Biochemist: The target is a prophage protein from Eubacteriales, with this sequence: MTDTEFNKLMSMQKHIDDAKIELPLAGEIGKPITVFSDTTTDIFIIDSDRRSTISLEKKKLQERHMNTQERLIRLEIDARPHTNPDGTILSRNHIHVFKEGFGLSYAYDLDSFDGNLFKDLTSFEQVFYDFCEYCNIKYDETEIQGVI

The starting minibinder is: GEAEEALEREIVGVYKELFERRFKRRIRAARAEGGTVTAEEALDEARARLRRIGLKIPLEELREIFLRALEEVAQ

Predicted starting complex, target first:
């Protein structure tokens, strides 16, 4: 996948079709959420994960492209620090973003990502809304249930 | 190849599940208002979506999905 193809996939308008979705509680893995392009045959999957029983603050979100099986972005909260291929060390709260030739090897600190898009890293529901905004995913017709 | 064809079938399958779910919602909404939805109405909407996104699913297959959705809602 090229950077141009990646940028097209991220910028296209998408929607969640489910009437209700449930984000995982601490200790759980979320059910995959299917996301549909408004104008193409592209399908995306959001994976959500809070499986750690040791760190209740650890949270993961990932967007992948089903048609190519490429991972596009992976957001991690309270994870191990990450070192980019260029040697930059990122905090425990970071987001991996596809880069041509590197896959998800490059990450960025969440605190300042995309003009402070992520408003509250302690609220997984708010993180999910901000994640959808970054991915250009509409969720306004979907009831999103109960997260601590 | 075989892997590419299998993935294409999986993608089409995801859209068929989407249409079945949308058919069920439409049928339930119509029944809640004391009405019905015809196959023609539901299929026209699905065909419009398919045309917009550039995906081809035979009309016969869409009709089968609608009939299955109708039967399942009746339970």
């Amino acid at each position: 996948m090229t950077d141009t193809e990646f940028n097209k996939l991220m910028s296209m308008q998408k929607h969640i079709d489910d009437a209700k979705i449930e984000l995982p509680l601490a200790g759980e893995i979320g059910k995959p959420i299917t996301v549909f392009s408004d104008t193409t045959t592209d399908i995306f999957i959001i994976d959500s994960d809070r499986r750690s029983t040791i760190s209740l603050e650890k949270k993961k979100l990932q967007e992948r492209h089903m048609n190519t099986q490429e991972r596009l972005i992976r957001l991690e909260i309270d994870a191990r620090p990450h070192t980019n291929p260029d040697g930059t060390i990122l905090s425990r709260n970071h987001i991996h973003v596809f880069k041509e030739g590197f896959g998800l090897s490059y990450a960025y600190d969440l605190d300042s990502f995309d003009g402070n898009l992520f408003k509250d890293l302690t609220s997984f529901e708010q993180v999910f809304y901000d994640f959808c905004e970054y991915c250009n995913i509409k969720y306004d017709e979907t009831e999103i249930q109960g997260v601590i | 190849g075989e892997a590419e064809e299998a993935l294409e079938r999986e993608i089409v399958g995801v859209y068929k599940e989407l249409f079945e779910r949308r058919f069920k919602r439409r049928i339930r909404a119509a029944r809640a208002e004391g009405g019905t939805v015809t196959a023609e109405e539901a299929l026209d909407e699905a065909r419009a979506r398919l045309r917009r996104i550039g995906l081809k699913i035979p009309l016969e297959e869409l009709r089968e999905i609608f009939l299955r959705a109708l039967e399942e809602v009746a339970q």

Structural biologist: All structures and binding effects discussed here are computed predictions, not measurements.

Biochemist: What does L55D do in the binder's loop?

Structural biologist: It is predicted to impair binding. Leucine rests against the target's T41, whereas aspartate finds no lasting partner, and binder L7 and R49 also lose contacts. A charged group is probably a poor replacement for that nonpolar surface.

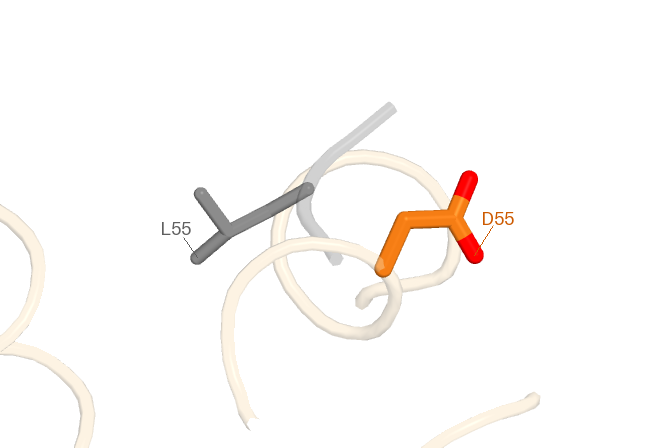
L55D, with the old binder overlaid on the new pose, the old side chain gray and the new orange; target residues, otherwise blue, are too distant to appear. Throughout, dashed lines are the polar contacts of just the one model drawn; only those that persist from model to model count as bonds in the text.

Biochemist: What about L18I+R21Y in helix 1?

Structural biologist: That is expected to hurt binding badly. In the parent sequence, L18 lies against the target's D17 and F36, and R21 forms a salt bridge with D17. Tyrosine removes that positive charge, but the variant cannot be placed reliably, and neither substitution can be blamed alone.

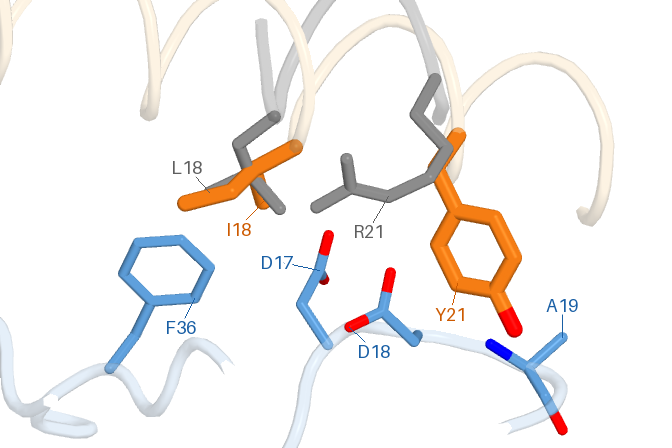
L18I+R21Y with target residues D17, D18, A19 and F36.

Biochemist: And Y15F+R52I, in helices 1 and 2?

Structural biologist: The pair is predicted to impair binding severely. Binder Y15 originally touches the target's F36, T41 and I43 and hydrogen-bonds to the T40 backbone, while binder R52 bonds to the backbone of target D38. Both replacements lack the polar groups involved, though no dependable pose emerges to confirm that explanation.

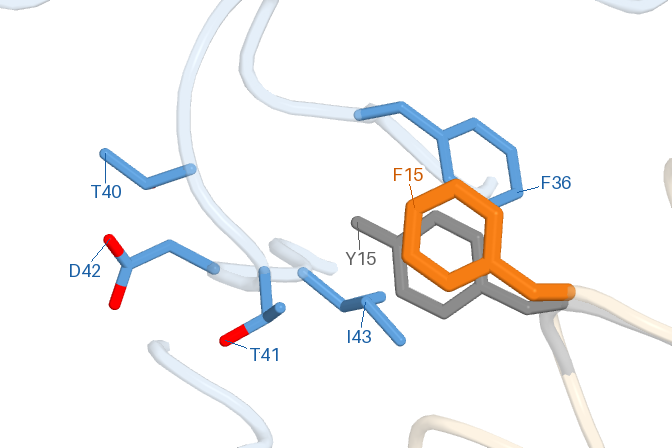
Y15F, overlaid on the earlier design's pose, with target F36, T40, T41 and I43.

Biochemist: How does I53K in helix 2 fare?

Structural biologist: It is expected to hurt binding greatly. Isoleucine nestles against the target's loop of T39, T40 and T41; with lysine, the binder's placement becomes uncertain. Threonines offer methyl groups, which may favor a compact nonpolar neighbor.

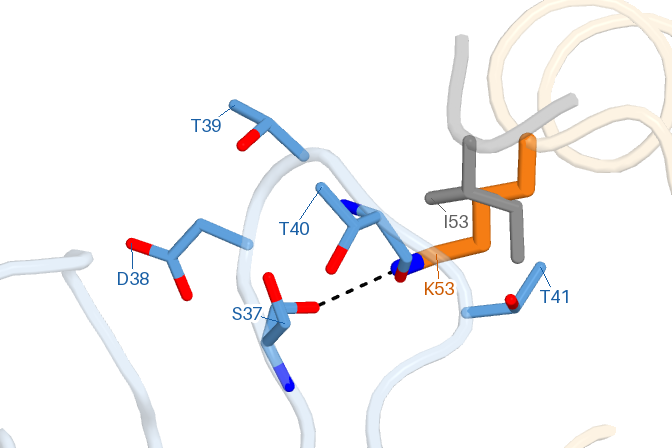
I53K beside target residues S37 through T41.

Biochemist: What happens with I11L+R25Q in helix 1?

Structural biologist: Together they are predicted to impair binding. Position 11 keeps the target's I43 but loses N67. Glutamine gives up arginine's salt bridge and backbone hydrogen bond to target D17, and binder Y15 loses contacts too. The missing charge is a plausible cause, but it isn't isolated.

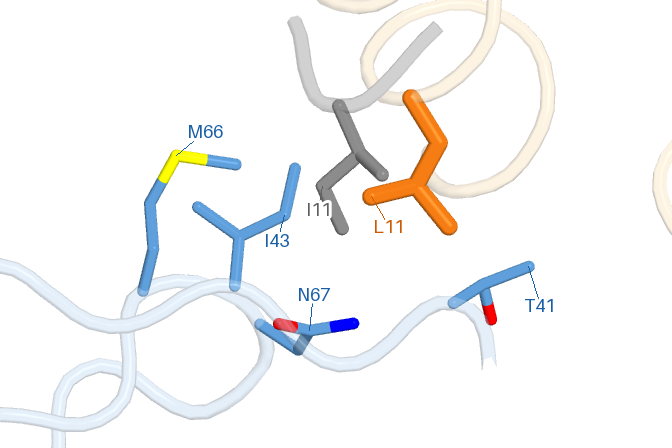
I11L with target T41, I43, M66 and N67.

Biochemist: And E10M+T38S, in helix 1 and a loop?

Structural biologist: This variant is predicted to improve binding and becomes the parent sequence. Position 10 touches the target's M66 before and after, and methionine may suit that greasy neighbor better than glutamate. Binder position 38 has no stable target contact either way, although an indirect contribution remains possible. Elsewhere, binder R22 settles against target D17, while I11 and Y15 shed some contacts.

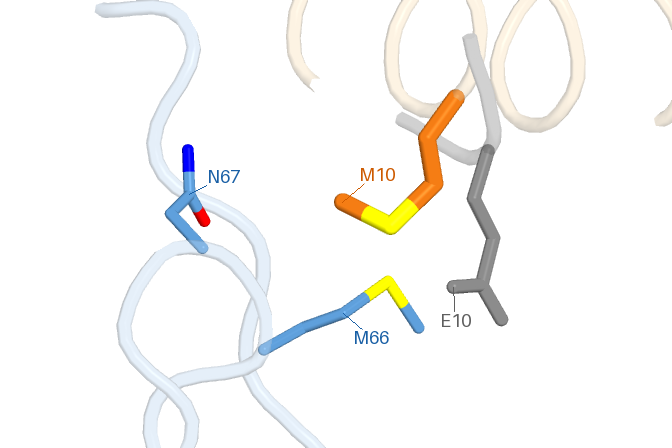
E10M beside target M66 and N67.

Biochemist: What does L7Q+L18F do to helix 1?

Structural biologist: It is expected to hurt binding substantially. Q7 stays against the target's N67 and adds a hydrogen bond to its backbone, while F18 retains target D17 and F36. Binder R49 loses a salt bridge to D17, but other contacts appear, so the size of the setback is not well explained.

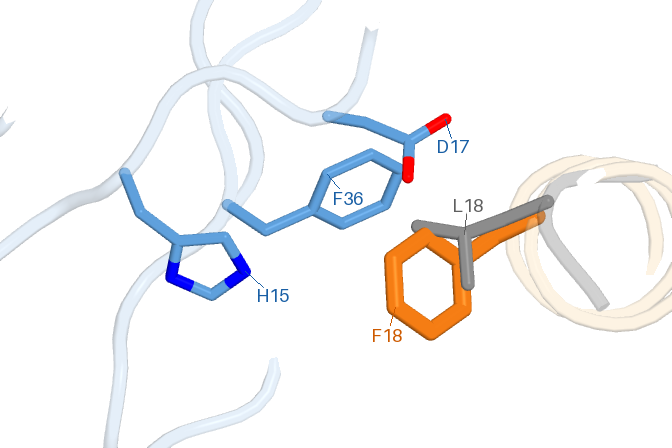
L18F with target H15, D17 and F36.

Biochemist: How about Y15I+R52N?

Structural biologist: These are predicted to impair binding sharply, leaving no trustworthy pose. In the parent sequence, Y15 covers F36 and I43 on the target's strands, while R52 only grazes target D38 and T39. That suggests the lost ring matters more, without establishing it.

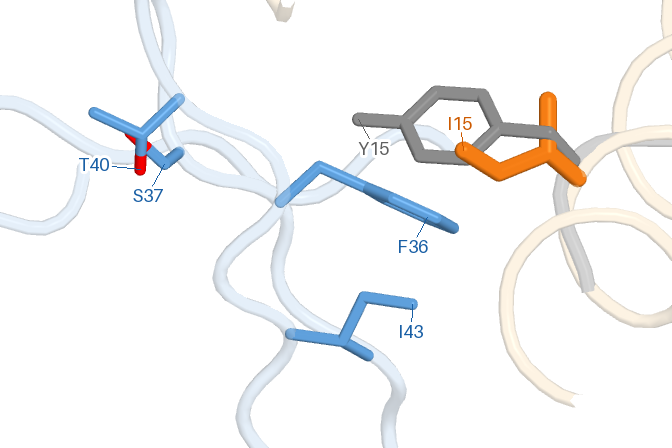
Y15I, overlaid on the earlier design's pose, with target F36, S37, T40 and I43.

Biochemist: And Y15W+R25M?

Structural biologist: The combination is expected to hurt binding considerably. Tryptophan keeps the target's F36 and I43 and adds packing and a backbone hydrogen bond at T41. Methionine, however, abandons arginine's hold on target D17, and binder R49 loses its bridge there as R21 gains one. Either the larger ring or the lost charge could be responsible.

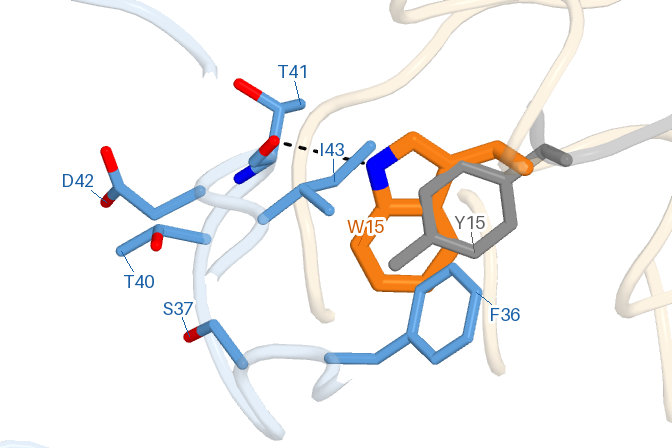
Y15W with target F36, T40, T41 and I43.

Biochemist: What comes of I53V?

Structural biologist: It is expected to help binding, and joins E10M+T38S in the parent sequence. Valine touches the same target residues, T39, T40 and T41, so the contacts alone don't explain the gain. A branched nonpolar side chain one carbon smaller may simply fit that loop more comfortably.

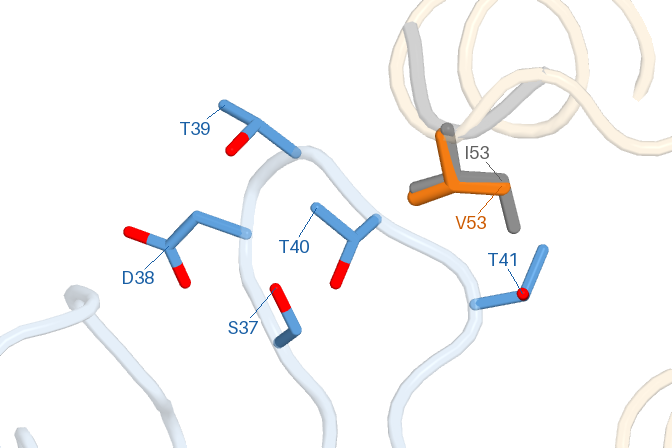
I53V beside target residues S37 through T41.

Biochemist: What about L18A+L55Y?

Structural biologist: That pair is predicted to impair binding heavily, and the binder has no convincing placement. Alanine removes most of the side chain that met the target's D17 and F36, while tyrosine puts a bulky ring where leucine met target T41. A gap, crowding or both may be involved.

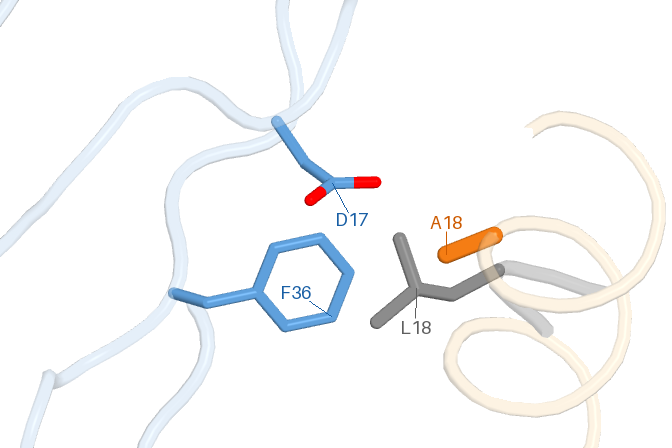
L18A with target D17 and F36.

Biochemist: What does R49E do in helix 2?

Structural biologist: It is expected to hurt binding markedly. Arginine hydrogen-bonds to the target's H15 and pairs with D17; glutamate merely brushes H15. Binder R25 also loses its bond to the D17 backbone. In this setting, reversing the charge seems to unsettle the network around that acidic residue.

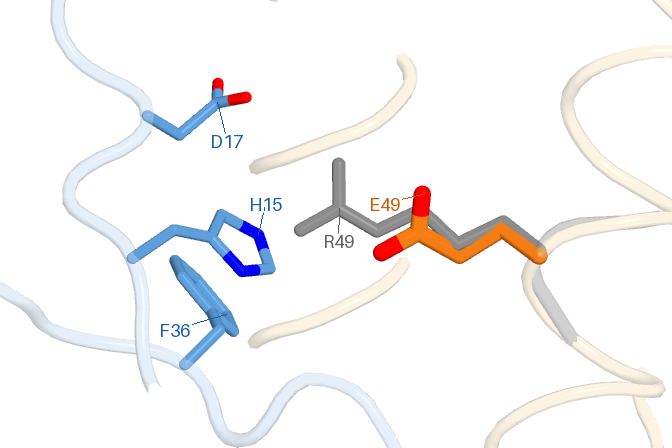
R49E with target H15, D17 and F36.

Biochemist: And L18M+R49E?

Structural biologist: This combination is predicted to improve binding, so both substitutions enter the parent sequence. M18 keeps leucine's contacts with the target's D17 and F36, E49 again only skims target H15, and binder R21 gains a salt bridge to target D18. Comparison with R49E alone credits the turnaround to L18M, perhaps because flexible methionine lets its neighbors resettle. Its effect with arginine at 49 is unknown.

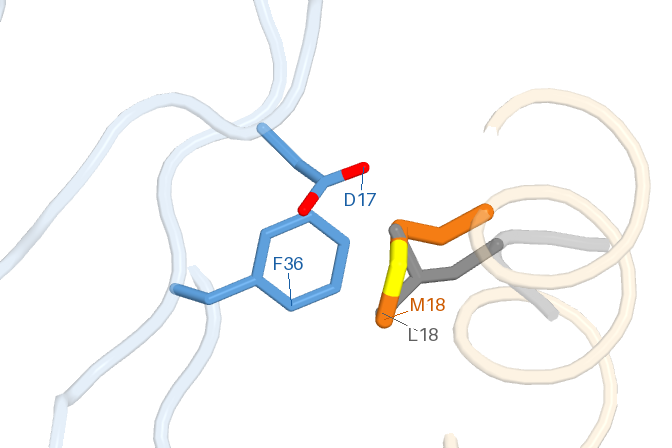
L18M with target D17 and F36.

Biochemist: How does V53K fare?

Structural biologist: Lysine is predicted to impair binding strongly. It keeps the target's T39 and T40 and hydrogen-bonds to the S37 backbone, but both it and binder I11 lose target T41. The new bond apparently cannot replace close nonpolar packing.

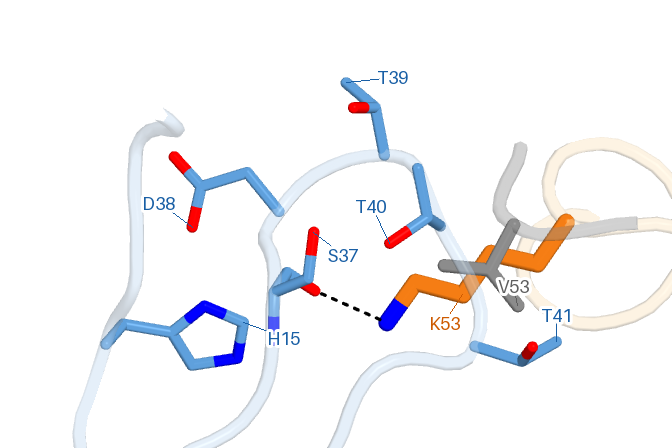
V53K with target H15 and S37 through T41.

Biochemist: What about Y15F+V53I?

Structural biologist: This variant is expected to hurt binding a great deal. F15 keeps the target's F36 and I43 and adds T41, which binder positions 53 and 11 both lose. Restoring isoleucine undoes an earlier gain, but the missing tyrosine hydroxyl may matter as well.

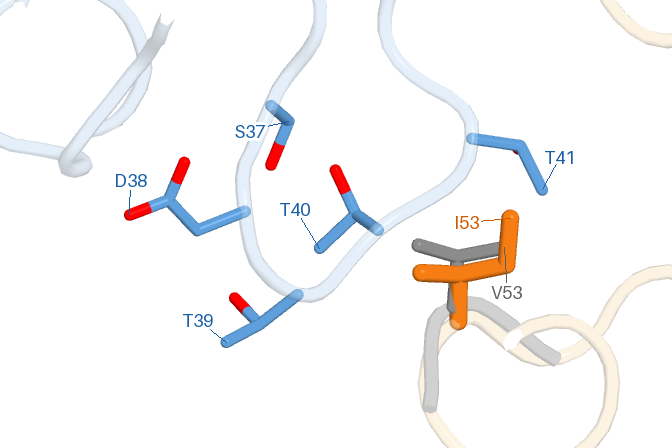
V53I beside target residues S37 through T41.

Biochemist: And V53T?

Structural biologist: Threonine is predicted to impair binding severely. It holds the target's T39 and T40 but loses T41, and binder M10 parts from target M66. Since threonine resembles valine with a hydroxyl replacing a methyl, nonpolar character appears to matter here alongside size.

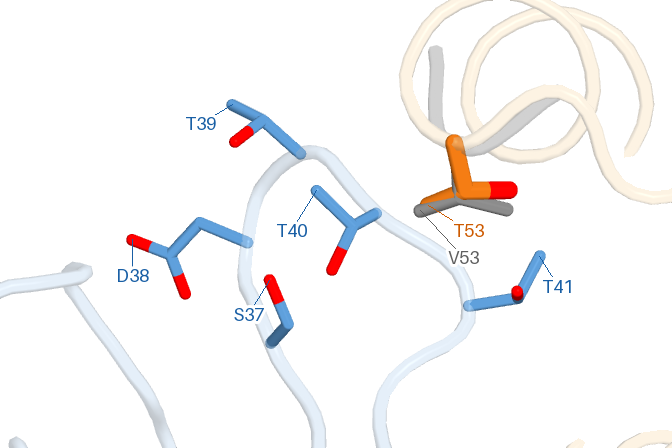
V53T beside target residues S37 through T41.

Biochemist: Which design comes out best overall?

Structural biologist: The one carrying E10M+L18M+T38S+R49E+I53V, which together are predicted to improve binding greatly over the start, with a confidently modelled interface. Its sequence is: GEAEEALERMIVGVYKEMFERRFKRRIRAARAEGGTVSAEEALDEARAELRRVGLKIPLEELREIFLRALEEVAQ

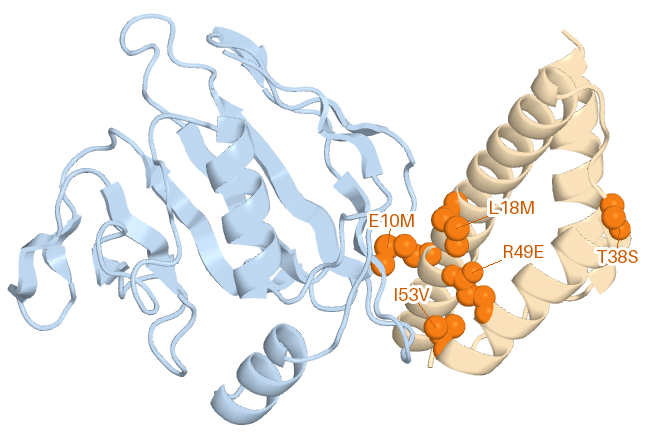
The final complex, with the target pale blue, the binder pale orange and side chains that differ from the start as orange spheres.

Biochemist: So what does this target want from a binder?

Structural biologist: The predictions favor a largely nonpolar face on helix 1. Binder I11, V14, Y15 and M18 cover the target's F36 and I43, with binder M10 and L7 reaching target M66 and N67. Keeping tyrosine at 15 looks prudent, although every replacement comes with a second substitution.

Beside that patch, they favor positive charge, with binder R21, R22 and R25 facing the target's D17 and D18. At the target's T39 to T41 loop, they prefer valine at binder position 53 and leucine at 55.

They argue against lysine or threonine at 53, aspartate at 55, and glutamate at 49 without methionine at 18. Variants that remove R21 or R25, or put alanine, isoleucine or phenylalanine at 18, are also expected to hurt binding, though that evidence comes only from paired substitutions.